A strand proline with aromatic neighbours marked the binding site on the target, a TIGR03667 family PPOX class F420-dependent oxidoreductase from a Chloroflexota bacterium.

Target sequence: MSDNIHDFEDLIRDSQFAWFTTVRADGQPQPTPVWFIWDGATFVIYSQPQAQKVRNLRANPKVALSFAGDDEGEEYLVVMGHAAIDAQAPAPKDNAAYMAKYSAGIANIDMTPDSFNATFSLAIRITPMRVRGE

Starting minibinder, 72 residues: QNEYERYVEQLQRMFEEMGEQIEDNGASKKQYKLFQQFYQAFLDYARNNEFTEEDFKYFYNEFLKLMIKFDF

Co-folded model of the target and the binder:
């Protein structure tokens, strides 16, 4: 099946969070909600360096991002891909698209741009390999 | 089973799953205390009120905010 992620750019843009699934050392999938930016080729998320998802993806780079478009499940996207730490990516507060999308969310979790930047300091880049959606 | 009982059951299950993730991921004492405070607030509200769809959305959004902040 040929799935084109670009057919889903409205869903990706309009989603405030995605479910990011990583695989634990015992093989157990671990989904967690994440904030993200899509740049037309890859996704970037930010996480604390000690997070379990970070430990998981360092050992097993195979990951998924899941987007739910409506309550009825008639629109959805699952992106299967590989995650890697990107030391060359900008920090969160230097990522203008990320800050534009999530500045209100950062305040809503009782953080400032500076404290978020210092805490969620690790950039994770996710490269899509296969997609499935409707 | 009536509508507000379903909302309460669903939210209770979600909070219990968060408690399991806290234990599995080695959450700090401060994170655990914050989780317990939110869960107790939910239980107190459910005991004293009939849950509406708006109540479900409120507590679900608070759950998501905690999950994002805890960053498992």
């Amino acid at each position: 099946m040929s799935d084109n992620i670009h057919d889903f750019e409205d869903l990706i843009r309009d989603s405030q969070f995605a479910w990011f699934t990583t695989v634990r050392a015992d093989g157990q999938p671990q989904p967690t909600p994440v904030w993200f930016i899509w740049d037309g080729a890859t996704f970037v998320i930010y996480s604390q360096p000690q997070a379990q998802k970070v430990r998981n993806l360092r050992a097993n780079p195979k990951v998924a991002l899941s987007f739910a478009g409506d309550d009825e499940g008639e629109e959805y996207l699952v992106v299967m891909g590989h995650a890697a730490i990107d030391a060359q990516a900008p920090a969160p507060k230097d990522n203008a698209a990320y800050m534009a999308k999530y500045s209100a969310g950062i305040a809503n979790i009782d953080m400032t741009p500076d404290s978020f930047n210092a805490t969620f300091s690790l950039a994770i880049r996710i490269t899509p390999m296969r997609v499935r959606g409707e | 089973q009536n509508e507000y009982e379903r909302y309460v059951e669903q939210l209770q299950r979600m909070f219990e799953e968060m408690g399991e993730q806290i234990e599995d991921n080695g959450a700090s004492k401060k994170q655990y205390k914050l989780f317990q405070q939110f869960y107790q607030a939910f239980l107190d509200y459910a005991r004293n009120n009939e849950f509406t769809e708006e109540d479900f959305k409120y507590f679900y959004n608070e759950f998501l905010k905690l999950m994002i902040k805890f960053d498992f």

Every structure here, and every gain, loss or tie in binding, was computed rather than measured.

From the binder's third helix, L64, M67 and I68 gathered around target P33, while K65 and K69 leaned on target I109. In the binder's tail, D71 hydrogen-bonded to target S47 and the Q48 backbone and formed a salt bridge with target K53. Each step began from the best design so far, the parent sequence.

N25Y/L64F/F70A likely made the binder neither tighter nor looser than the parent sequence. Binder residue 25 moved from target Q52 to Q30, and the larger F64 reached target W19 as well as F17 and P33. Binder F70 had only grazed target Q48, so its ring may have had little to offer. The swaps were not kept.

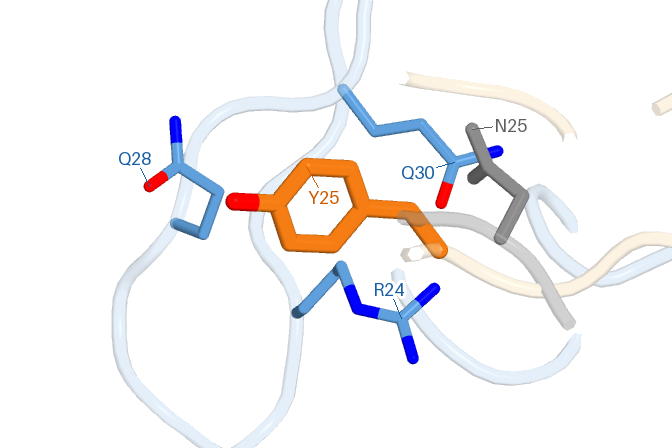
N25Y near target R24, Q28 and Q30, with the old side chain gray, the new one orange and target residues blue. Each close-up shows one of several predicted models, with close polar atoms joined by dashes; the discussion ignores those that don't recur across predictions.

The binder was next modified through N25R/Y60S/F70L, and its predicted affinity held steady. Residue 25 left target Q52 and brought a positive charge near target R24, while S60 gave up a faint touch on target F17 and W19. The combination seemed tolerable, but the parent sequence stayed.

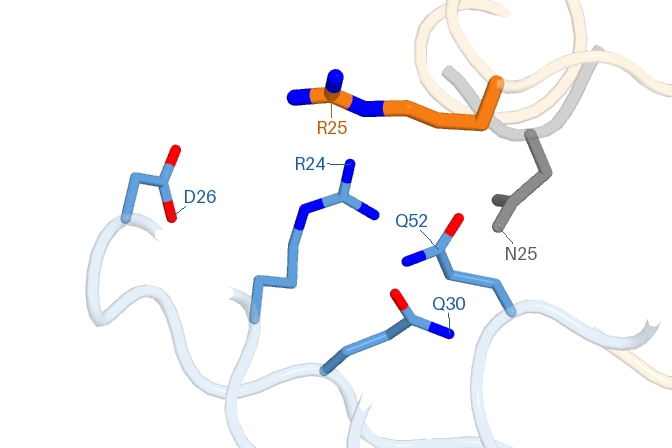
N25R with target R24, D26, Q30 and Q52.

Predicted binding with K69P/D71P worsened sharply. No reliable pose emerged. Proline could reproduce neither binder K69's hydrogen bond to the target I109 backbone nor the aspartate's salt bridge, and it may also have distorted the end of the helix.

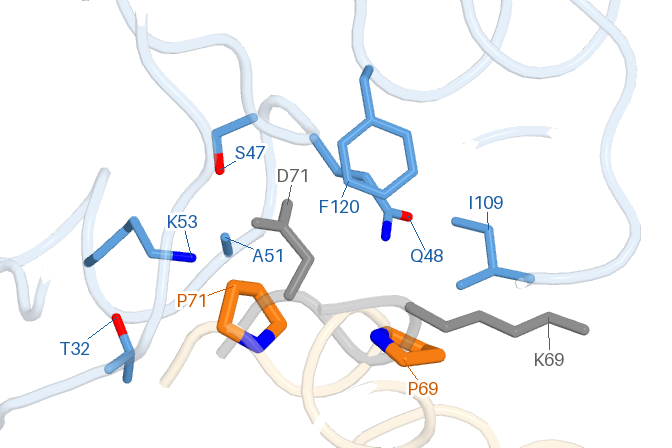
K69P/D71P laid onto the earlier pose, near target S47, Q48, K53 and I109.

I68A/K69D/F72Y likely made the binder far looser than the parent sequence. Its placement was uncertain, leaving only the old contacts as clues. Alanine would fill little of the space binder I68 had occupied against target P33, V34 and W35, and aspartate reversed the charge beside target I109.

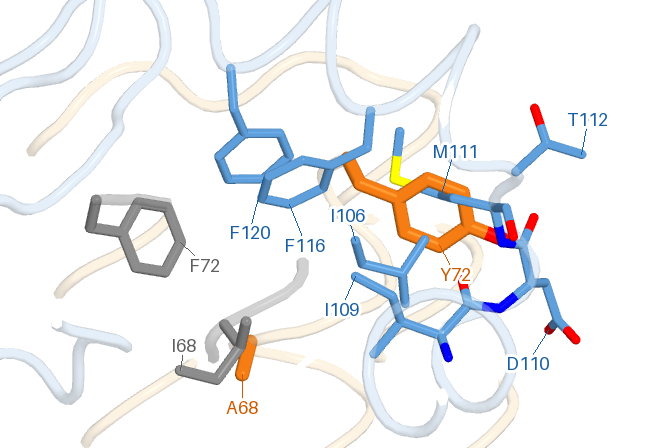
I68A/F72Y laid onto the earlier pose, with target I109, D110, M111 and F120.

Through I68V/D71P, the binder's computed affinity fell. The pose shifted: V68 lay against target M111 and F120, P71 lacked the aspartate's polar bonds, and binder L64 left target F17 and P33. New contacts from binder M14 to target F17 and W19 apparently did not compensate.

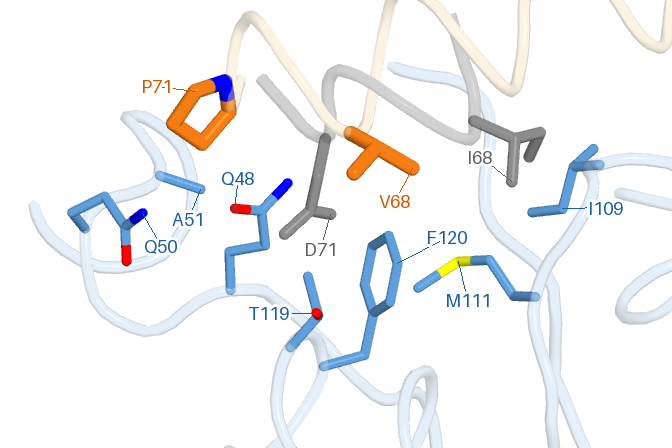
I68V/D71P with target Q48, Q50, M111 and F120.

Modelled binding with N25T/I68L/F72Y held. Binder L68 kept target V34 and W35 while trading P33 for F17, suggesting that an equally large aliphatic side chain could serve here. Y72 retained backbone bonds to target Q30 and K53, and T25 only brushed the target. The starting design remained the parent sequence.

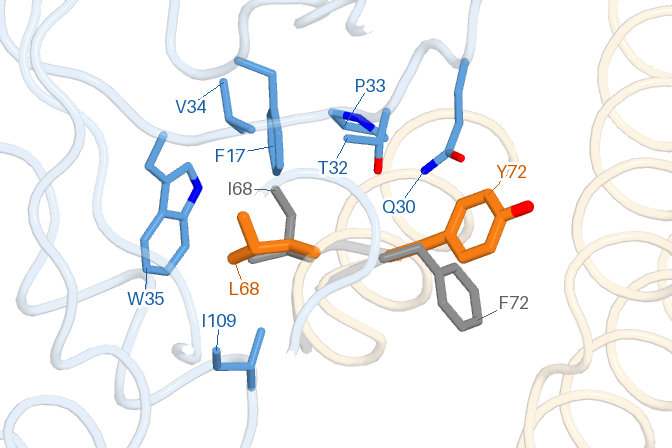
I68L/F72Y with target F17, Q30, V34 and W35.

D44S/M67R likely loosened the binder's hold. R67 stayed against target P33 and added a hydrogen bond to T32, but binder K65 lost target N108 and I109. Residue 44 had no lasting contact in either form. A charged group may have cost more beside this nonpolar patch than its new bond repaid.

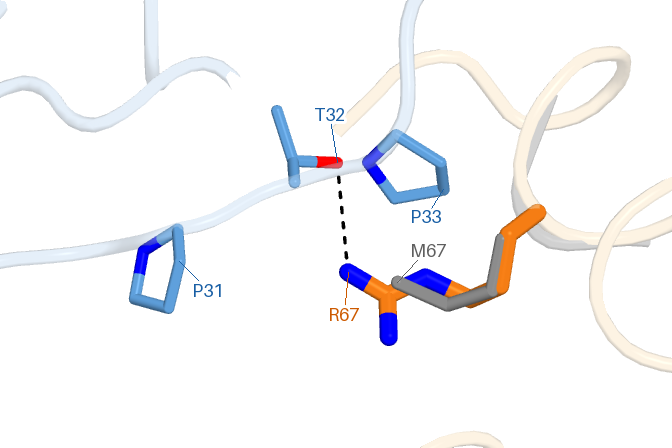
M67R beside target P31, T32 and P33.

With N25S/I68V/D71Q in place, the expected affinity fell. The binder adopted a different pose, with S25 off the target, V68 on target F120 and Q71 merely skimming target Q48, Q50 and A51. Glutamine can form hydrogen bonds, but it is longer than aspartate and has no charge to offer target K53.

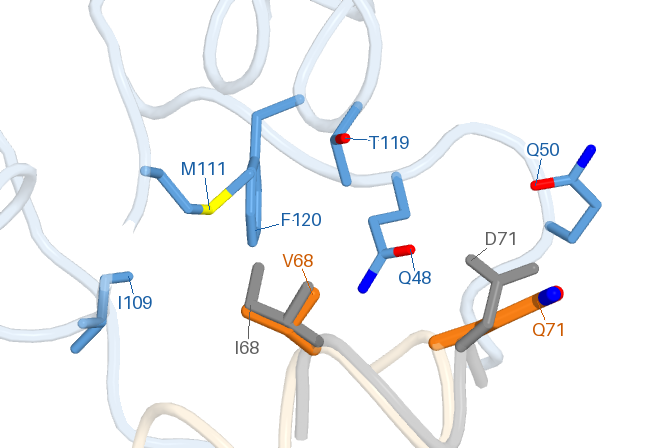
I68V/D71Q near target Q48, Q50 and F120, with the old binder laid onto the new pose.

Predicted binding with F15L/E54S/F72I improved, and this design became the parent sequence. Binder I72 kept the backbone bonds to target Q52 and K53 but lost the one to Q30, and residues 15 and 54 made no lasting contact. Binder K65 also lost target N108, and binder E53 neared the target's own D71, a like charge. These contacts did not explain the gain.

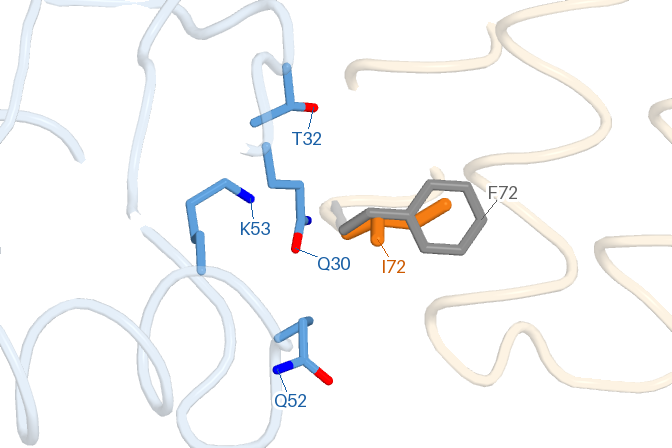
F72I with target Q30, T32, Q52 and K53.

L64V/M67Q/D71N likely made the binder much looser than its new parent sequence. In a shifted pose, V64 moved from target F17 and P33 to I109, Q67 traded target P33 for a bond to T32, and binder I68 lost P33 too. N71 simply rested on target Q50. Losing the nonpolar cluster and the salt bridge together plausibly explained the large drop.

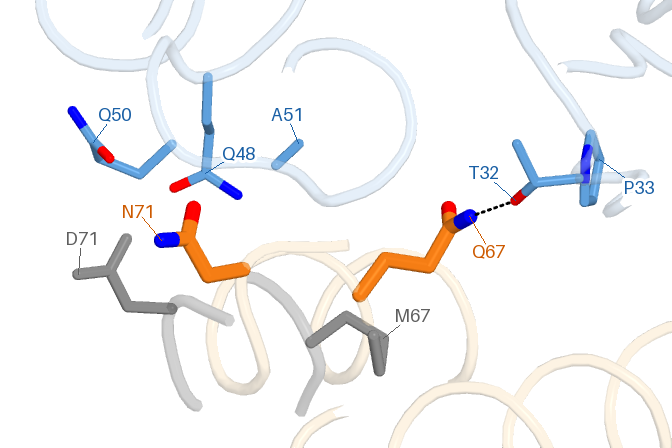
M67Q/D71N near target T32, P33 and Q50, with the old binder laid onto the new pose.

The next step brought E53L/Y60E/F70R, and computed affinity fell steeply. The binder had no dependable placement. Its Y60 had rested on target F17, and since serine had been tolerated there earlier, the new charge was a likelier problem than the missing ring. Either companion swap could also have contributed.

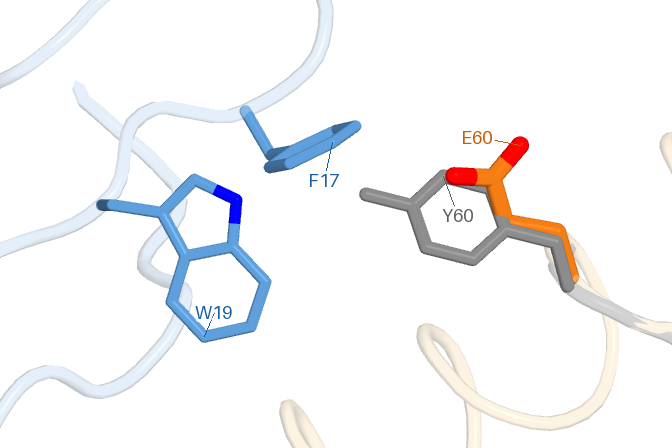
Y60E with target F17 and W19.

Modelled binding with D24W/L64W/I72Y worsened greatly. The complex was too uncertain to supply new contacts. Tyrosine at binder position 72 had already appeared in a neutral step, which cast more suspicion on the tryptophans. W64 may have been too bulky against target F17 and P33, although phenylalanine had fitted.

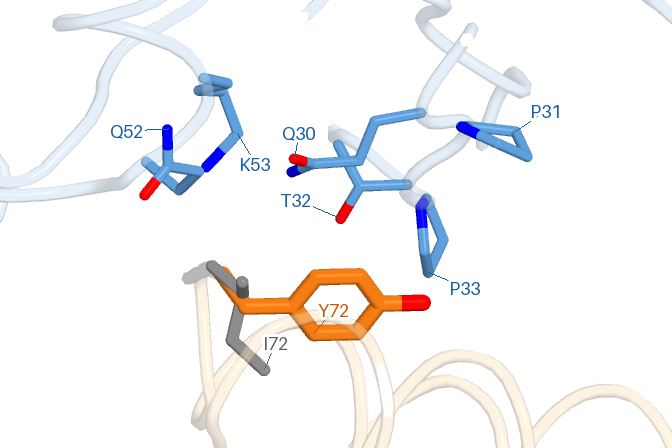
I72Y with target Q30, Q52 and K53.

N25R/K57A/F63Y likely gave a looser binder. In this parent sequence, N25 hydrogen-bonded to target R24 and touched Q52, and arginine kept neither contact. A57 lost a faint contact with target D71, while residue 63 still grazed target W19. N25R had earlier been part of a tie, so the cause remained unclear.

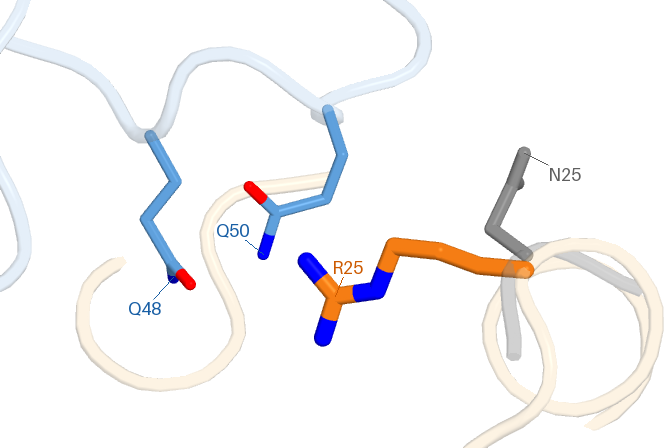
N25R near target Q48 and Q50, with the old binder laid onto the new pose.

Through N25W/L64I, the binder's predicted affinity rose. W25 gave up the asparagine's interactions to lie against target R24, Q30 and P31, with a backbone hydrogen bond to Q30. I64 kept target F17 and P33 and added W19. A broad indole can cover a proline ring and the carbon stems of polar side chains, so wider packing at both positions probably helped, though neither swap was tested alone. Both were carried forward.

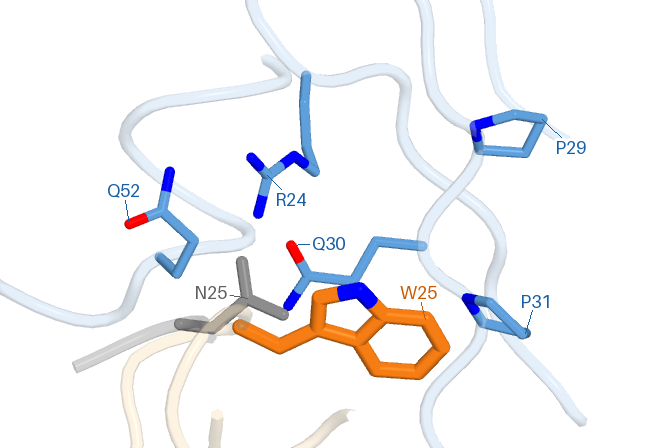
N25W with target R24, P29, Q30 and P31.

Computed binding with Q1M/E53K/K57R held. Binder K53 and R57 formed new salt bridges with target E72 and D71, respectively, while M1 stayed clear. Such pairs may barely repay the cost of shedding water. The parent sequence was unchanged.

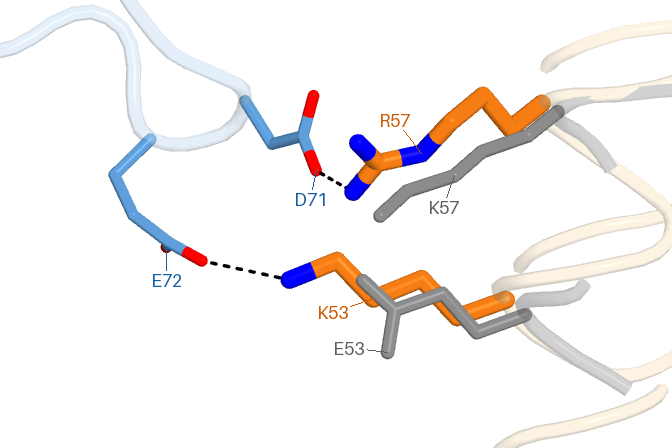
E53K/K57R with target D71 and E72.

I64L/K69A/F70L likely weakened binding relative to the parent sequence. L64 touched the same target residues as isoleucine, and residue 70 remained marginal. A69, however, lost the bond to the target I109 backbone, binder K65 left target N108 and I109, and binder Y60 left target F17. The helix seemed less well seated.

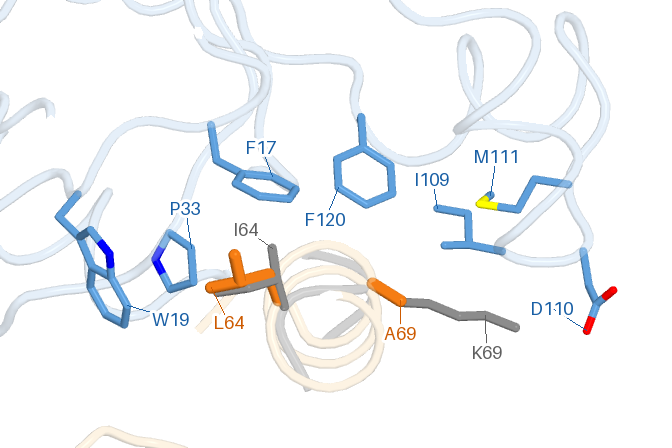
I64L/K69A with target F17, W19, P33 and I109.

The binder was then altered through E50K/M67R, and its expected affinity fell sharply. R67 stayed on target P33 and bonded to the P31 backbone, but binder W25 lost P31 and binder F63 lost target W19. Residue 50 made no lasting contact. Arginine again appeared to gain a bond at the expense of nearby packing, though it was never tried alone.

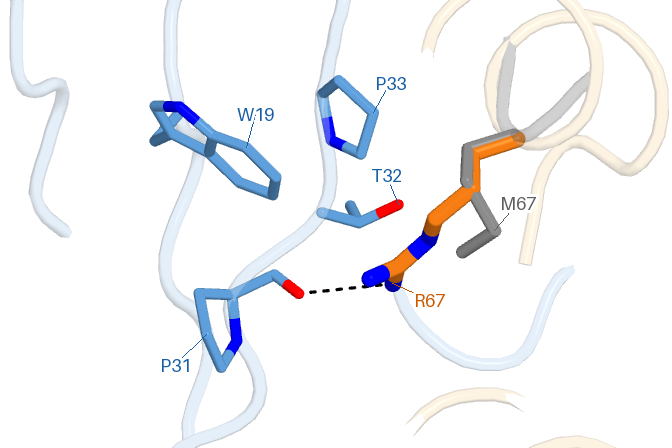
M67R with target W19, P31, T32 and P33.

Predicted binding with K65R/I68V/D71M worsened severely. No trustworthy pose was found. Methionine could not replace the salt bridge to target K53, and valine offered less bulk for target P33, V34 and W35. Any effect of R65 could not be separated from these.

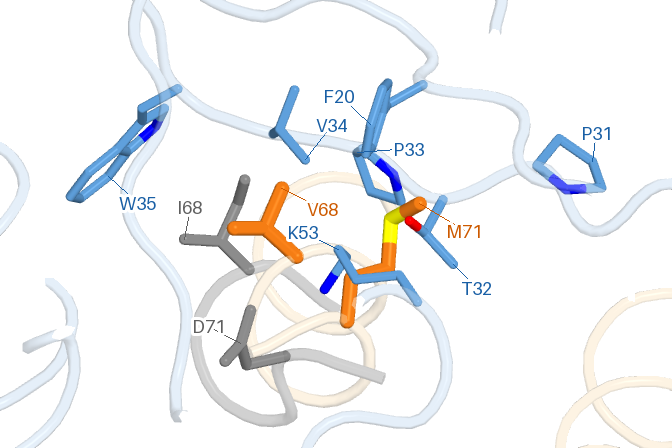
I68V/D71M laid onto the earlier pose, with target P33, V34, W35 and K53.

The best design overall carried F15L/N25W/E54S/L64I/F72I and was predicted to bind far better than the start, with a confidently modelled interface.

Final sequence: QNEYERYVEQLQRMLEEMGEQIEDWGASKKQYKLFQQFYQAFLDYARNNEFTESDFKYFYNEFIKLMIKFDI

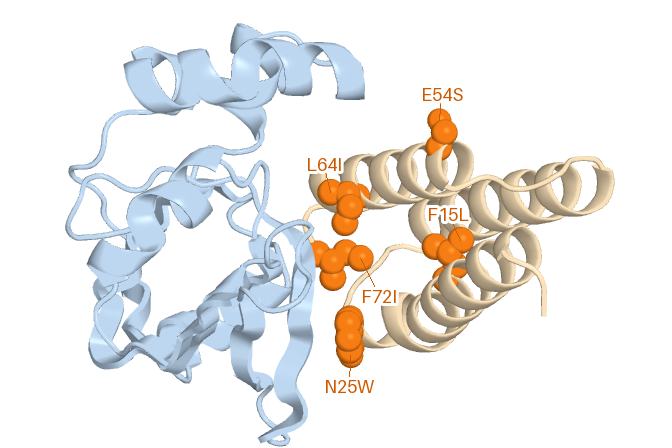
The final complex, with the target pale blue, the binder pale orange and side chains that differ from the start as orange spheres.

The predictions favored a nonpolar helix face over target F17, W19 and P33 to W35, supplied by binder I64, M67 and I68 and flanked by Y60 and F63. Leucine was tolerated at 68. They also favored binder W25 against target R24, Q30 and P31, long lysines at 65 and 69 beside target I109, and a terminal isoleucine whose backbone met target Q52 and K53. Aspartate suited binder position 71, joining target S47, Q48 and K53: every design that replaced it fared worse, though always with other swaps.

The predictions disfavored combinations that shrank binder residue 68, put arginine at 67, removed the lysine at 69 or placed proline near the tail. Extra hydrogen bonds and salt bridges did not ensure a computed gain, and both improving steps preserved the packing around target P33 and the aspartate's salt bridge.